# Mutations in a minibinder for the Mini-circle protein

The target is the Mini-circle protein from Mycobacteriales.

Target sequence: MIDKELAAVLDANRTALIDSVARLTDVQSRSRLVPSLTTPIALVKHCAAAERVWFQRTVAGLAEAECDGYAAGDDRGWLVDPEQTLADVIAEYEAAADRSRHIAQGPDPADRFVHYRRGEVTFHWIGLHMIEELARHAGHADILVEQILAAPQ

Starting binder sequence: GLEAVIKEAKEYQKALGDFIIEAGKDPKTEDAILEELQRLYLKLDKLIKKNEARVAEGGEDNEEFEEDLEKEFEEIKKLVAATAALIN

In silico complex, binder last:
Amino acid sequence: MIDKELAAVLDANRTALIDSVARLTDVQSRSRLVPSLTTPIALVKHCAAAERVWFQRTVAGLAEAECDGYAAGDDRGWLVDPEQTLADVIAEYEAAADRSRHIAQGPDPADRFVHYRRGEVTFHWIGLHMIEELARHAGHADILVEQILAAPQ
Amino acid sequence: GLEAVIKEAKEYQKALGDFIIEAGKDPKTEDAILEELQRLYLKLDKLIKKNEARVAEGGEDNEEFEEDLEKEFEEIKKLVAATAALIN
């Protein structure tokens, strides 16, 4: 089991990410404000892929094809289907996060797992890394949403 | 066989993803073009996954599956080329 404090901080950052983007319309969530593909909806999709990579693939040992969505850490995780709504992508993220919570109940912090590119890491490190990942991207989302909601129109 | 065409499609998809990422770094690239390229990328992804499932179910030697994949892959490549030409 991941430490209670780490689990609480991880969940706080999962909530922060979703609360940040949830007020946006589909069009707003796709606003391109930086010279990259980073948008509020892409941030949610990227974080869903991170949830799958670290919990479904790494901890649970699922093959990439067995995961319930995109489960790799490369730049393709930023590509968003224009036919999906923001609500669709949020629902996918929430399902991935719920699966992560279930998977996280099994291991001890010192248990080792093999990430397909990084190699061997402890479960404790995975918890810390996911906090880092979500906190960073929740912060990105906060700034983008602030700019989007401040814009005329 | 079917796996060989899947491998080719995956290589193309990776290159397409890299292309889209680079195009997104240019603020002059129109949003509609980036959206269409992303649609095609994910359409190709679904096509690849569909055919990976066919292989897993024993369809590696099915010539109809291979021909269908080749046709759909070629159509996607044509649409990508046409869309990318609009970036000029």

All structures and binding outcomes here are computed predictions, untested by experiment.

Candidate 1. In the Glu35 to Met variant, predicted recognition of the target is about equal to that of the starting binder, which remains the current lead. Glu35, in binder helix 2, only grazes target Pro82. Methionine rests against the proline ring, a reasonable nonpolar pairing that brings no evident gain.

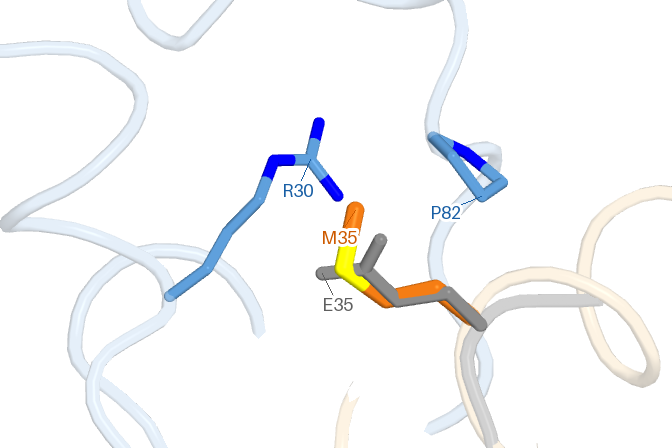
Glu35 to Met near target Arg30 and Pro82, with the old side chain gray, the new one orange and target residues blue. Dashes in these pictures mark polar contacts in a single prediction; the text counts only contacts that most of the models share.

Candidate 2. The Leu34 to Gln variant shows greatly reduced predicted binding. Leu34, in binder helix 2, lies against target Arg32, whereas the glutamine variant cannot be placed reliably on the target. Arginine has a hydrocarbon stem beneath its charged tip, and leucine probably suits that stem better than a polar amide does.

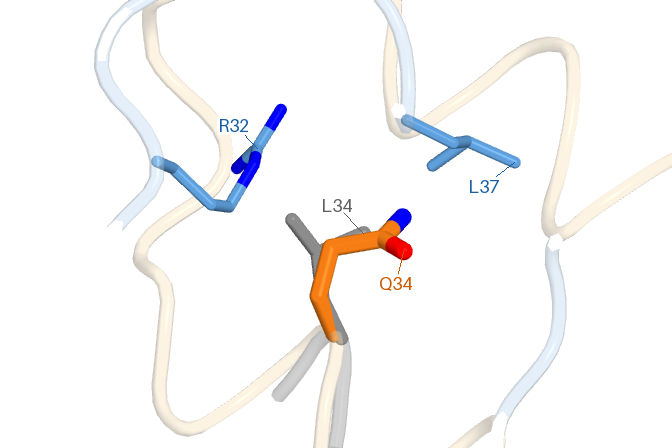
Leu34 to Gln beside target Arg32 and Leu37.

Candidate 3. For Lys25 to Phe, predicted binding is lower. Lys25, in binder helix 1, makes only glancing contact with target Pro35. An aromatic ring can pair well with proline, but this variant has no dependable bound arrangement, and the contacts do not explain the loss.

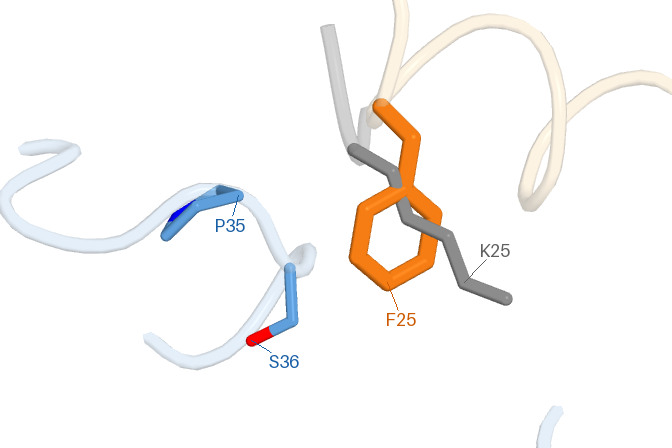
Lys25 to Phe near target Pro35 and Ser36.

Candidate 4. With Tyr41 to Lys, predicted binding is sharply down. Tyr41, in binder helix 2, leans on target Arg76 and Leu79; with lysine, the binder's placement becomes uncertain. Losing the broad ring and bringing a positive charge near Arg76 are both plausible causes.

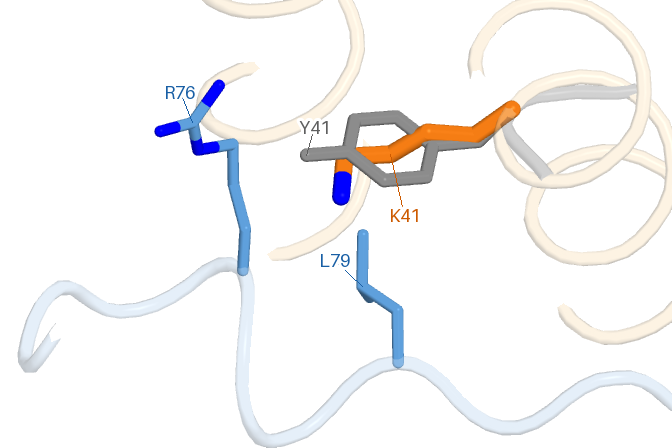
Tyr41 to Lys, overlaid on the earlier design's pose, with target Arg76 and Leu79.

Candidate 5. When it comes to Ile21 to Val, predicted binding stays about where it was. Ile21, in binder helix 1, touches target Asp75, and valine keeps that contact while also meeting target Leu37. The smaller branched side chain appears adequate, but the current lead is unchanged.

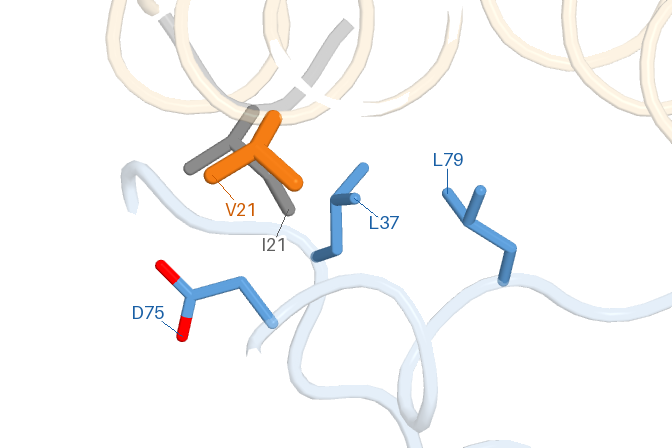
Ile21 to Val among target Leu37, Asp75 and Leu79.

Candidate 6. Combining Asp31 to Ala, Leu34 to Ala and Tyr41 to Arg, all in binder helix 2, badly hurts predicted binding. In the current lead, Asp31 forms a salt bridge with target Arg32, Leu34 lies against that same arginine, and Tyr41 meets target Arg76 and Leu79. The variant yields no trustworthy complex. The alanines remove charge and bulk near Arg32, and the new arginine may repel Arg76, but their effects cannot be separated.

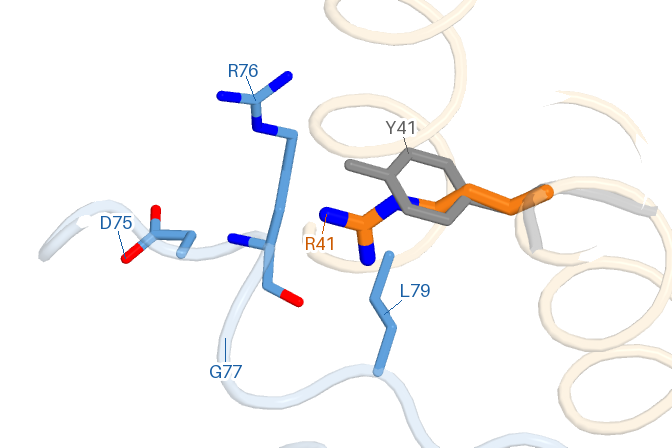
Tyr41 to Arg, overlaid on the earlier design's pose, with target Asp75, Arg76, Gly77 and Leu79.

Candidate 7. In the Pro27 to Met variant, predicted recognition is improved over the current lead. Pro27, in the binder loop between helices 1 and 2, just brushes target Arg32 and Pro35. Methionine extends along target Leu33, Val34 and Pro35, and covering this nonpolar loop with a long, flexible side chain probably accounts for the gain. This candidate becomes the current lead.

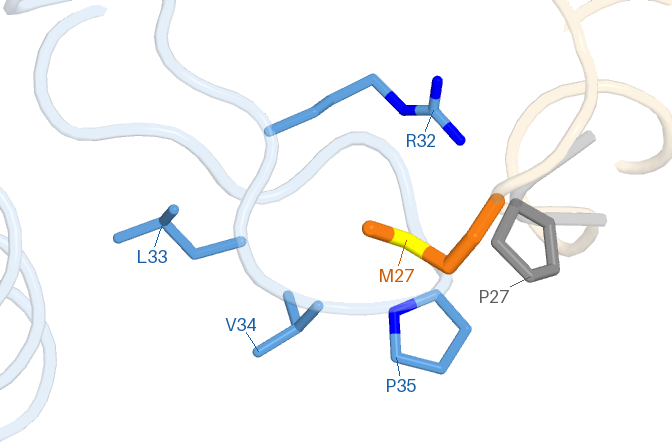
Pro27 to Met alongside target Arg32, Leu33, Val34 and Pro35.

Candidate 8. The Lys14 to Glu variant shows essentially unchanged predicted binding. Neither side chain at this position in binder helix 1 makes a consistent target contact, which may be why reversing the charge matters so little. Lys14 stays.

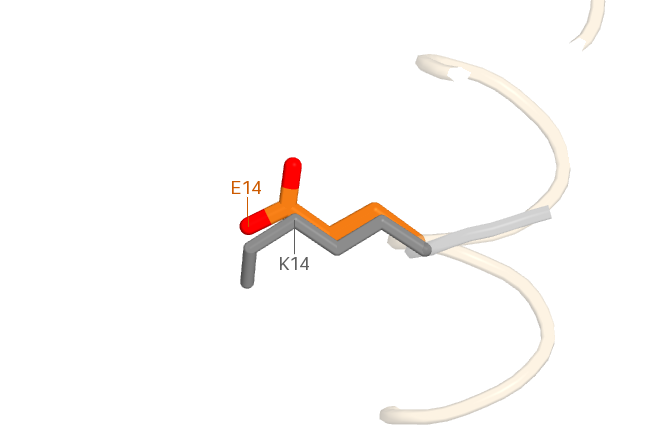
Lys14 to Glu, with no target residue close enough to draw.

Candidate 9. For Ala23 to Leu, Thr29 to Ile and Lys46 to Arg together, predicted binding is higher. In binder helix 1, Leu23 lightly touches target Arg32, where alanine had no regular contact. In the loop, Ile29 retains threonine's backbone hydrogen bond to Arg32. In helix 2, Lys46 began with a salt bridge to target Asp81 but only skims it in the current lead; arginine restores the bridge. That charge pairing may contribute, though no mutation is tested alone. All three pass into the current lead.

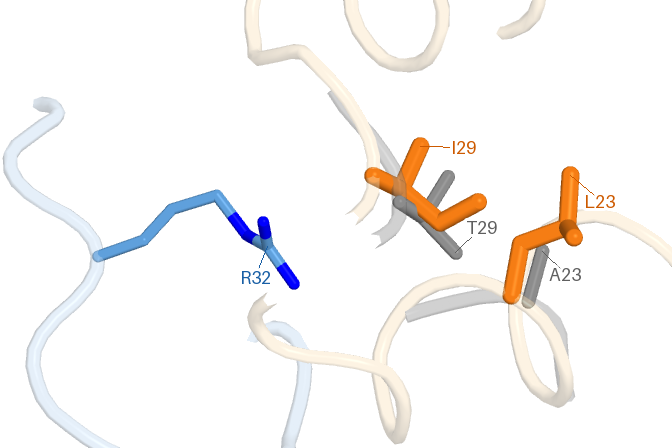
Thr29 to Ile and Ala23 to Leu around target Arg32.

Candidate 10. With Ile21 to Leu, Gly24 to Ser and Asp26 to Glu, predicted binding is down. In binder helix 1, Leu21 keeps target Asp75 and adds Leu37, while Ser24 preserves glycine's backbone hydrogen bonds to target Arg32 and Ser36 and presses against Ser36 and Leu37. Glu26, in the loop, keeps its backbone bond to Arg32. However, binder Ile29 loses its own bond to Arg32, and binder Ile20 trades target Leu79 for Leu37. Added bulk at position 24 may shift the fit, though any of the three could be responsible.

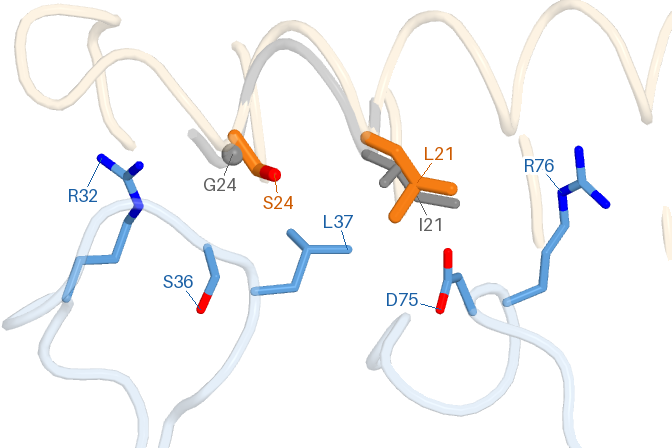
Gly24 to Ser and Ile21 to Leu with target Arg32, Ser36, Leu37, Asp75 and Arg76.

Candidate 11. When it comes to Leu34 to Asn, predicted binding gets much worse. The leucine that lay against target Arg32 is gone, and no reliable binding mode emerges. A short amide thus fails as the longer one did, suggesting that this binder position needs nonpolar bulk.

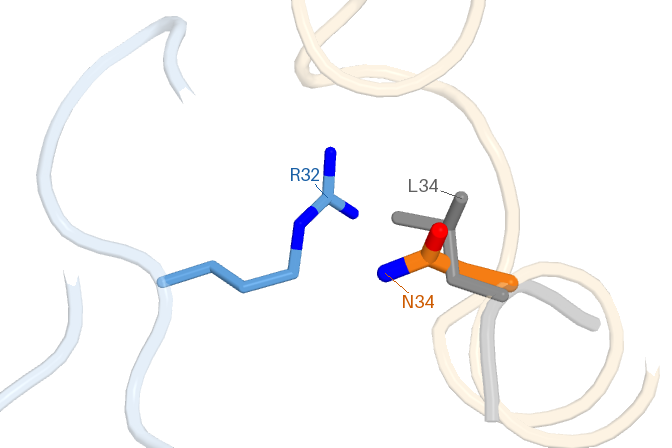
Leu34 to Asn next to target Arg32.

Candidate 12. Leu42 to Phe, in binder helix 2, helps predicted binding. Leucine contacts target Val80 and Asp81, and phenylalanine reaches Leu79 as well. Binder Gln38 also gains contact with target Pro82, and binder Arg46 adds a salt bridge to target Glu83. Target Arg76 now meets binder Lys14 instead of Tyr41. The larger ring seems to seat the helix more fully against the target loop, and this candidate becomes the current lead.

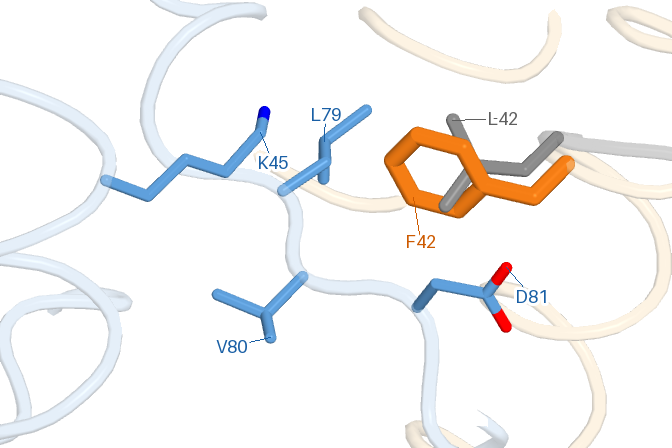
Leu42 to Phe with target Lys45, Leu79, Val80 and Asp81.

Candidate 13. In the Ile20 to Phe variant, predicted recognition is poorer than in the current lead. Ile20, in binder helix 1, rests on target Leu79, and phenylalanine touches both Leu79 and Leu37. Binder Gln38 gains side-chain contact with target Val80, while binder Lys14 no longer leans on target Arg76. The ring may be too bulky here, but the contacts offer no clear explanation.

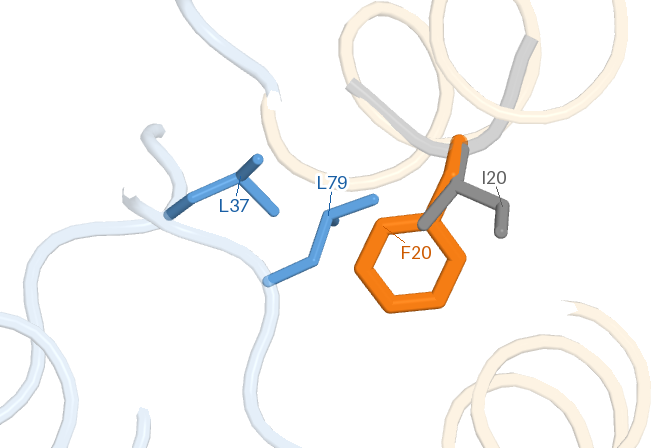
Ile20 to Phe near target Leu37 and Leu79.

Candidate 14. The Ile21 to Phe variant shows little change in predicted binding. Isoleucine now contacts target Asp75 and Arg76, whereas phenylalanine meets Leu37, Asp75 and Trp78. Binder Lys14 escapes the like charge of Arg76, but binder Met27 loses a contact with target Arg32. Gains and losses appear to cancel, and Ile21 stays.

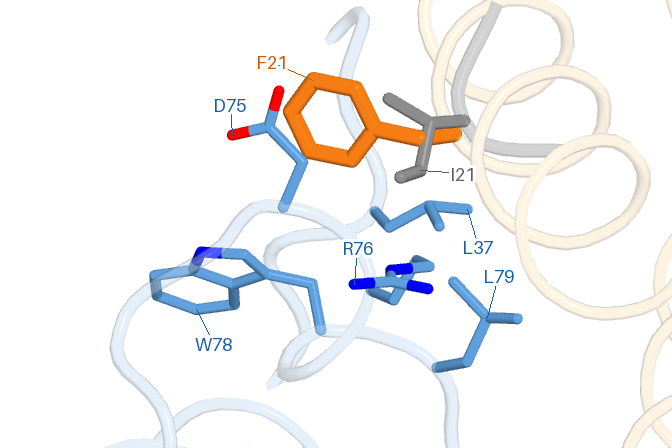
Ile21 to Phe among target Leu37, Asp75, Arg76, Trp78 and Leu79.

Candidate 15. For Gly24 to Met, Leu34 to His and Arg39 to Tyr together, predicted binding is far lower. Binder Met24 keeps the backbone bond to target Arg32 and touches Leu37, but loses glycine's main-chain pairing with Ser36. His34 scarcely reaches Arg32, and Tyr39, in helix 2, contacts target Glu83 instead of Pro82. Binder Asp26 and Met27 also let go of Arg32, and Lys14 slips off target Arg76. The loosened hold around Arg32 is a likely cause, though no single mutation can be blamed.

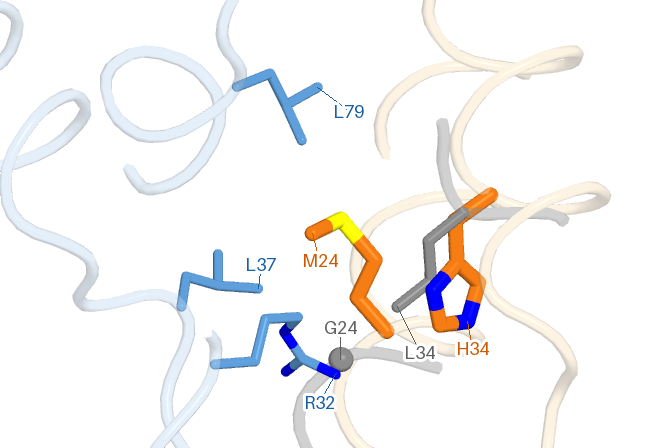
Gly24 to Met and Leu34 to His with target Arg32, Leu37 and Leu79.

Candidate 16. With Asp18 to Val, Asp31 to Asn and Phe42 to Met, predicted binding is down. Val18, in binder helix 1, gives up aspartate's faint contact with target Arg76. Neutral Asn31 still touches target Arg32 but cannot form the salt bridge. Met42 retains target Leu79, Val80 and Asp81, while binder Gln38 loses target Pro82 and binder Lys14 leaves Arg76. The missing salt bridge is a plausible cause, but it is not isolated.

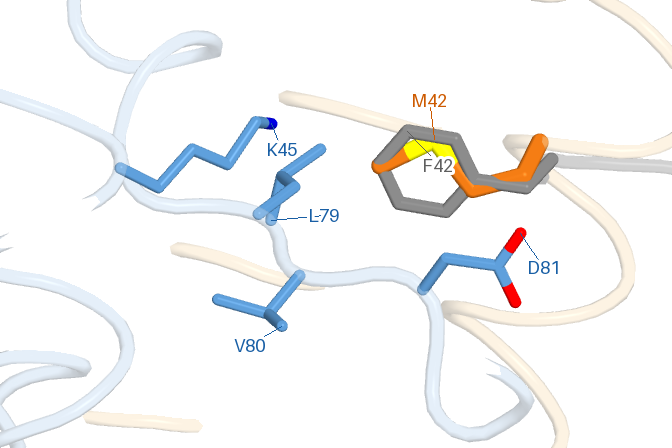
Phe42 to Met with target Lys45, Leu79, Val80 and Asp81.

The best design is candidate 12, predicted to bind far better than the starting binder. It carries Ala23 to Leu, Pro27 to Met, Thr29 to Ile, Leu42 to Phe and Lys46 to Arg.

Final binder sequence: GLEAVIKEAKEYQKALGDFIIELGKDMKIEDAILEELQRLYFKLDRLIKKNEARVAEGGEDNEEFEEDLEKEFEEIKKLVAATAALIN

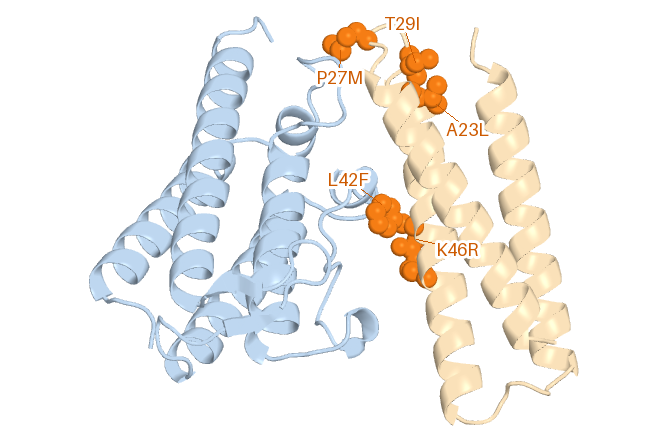
The final complex, with the target pale blue, the binder pale orange and side chains that differ from the start as orange spheres.

The predictions favor a binder that holds two target loops. At the loop from Arg32 to Leu37, they favor surrounding Arg32 with nonpolar Leu34, acidic Asp31 and backbone hydrogen bonds from binder positions 24, 26 and 29. Binder Gly24 also pairs with the main chain of target Ser36, while Met27 covers the nonpolar stretch from target Leu33 to Pro35.

At the loop from Leu79 to Glu83, they favor aliphatic Ile20 and aromatic Tyr41 and Phe42 against target Leu79. Binder Gln38 hydrogen-bonds to the backbone of target Val80, and positively charged Arg46 pairs with target Asp81 and Glu83. Binder position 21 tolerates nonpolar side chains of different sizes, and the mutations tried at 14 and 35 make little difference.

The predictions argue most strongly against polar amides at binder position 34 and lysine at 41, and also against phenylalanine at 20 or 25. Replacing Gly24 or neutralizing Asp31 looks unfavorable too, although that evidence comes only from combined mutations.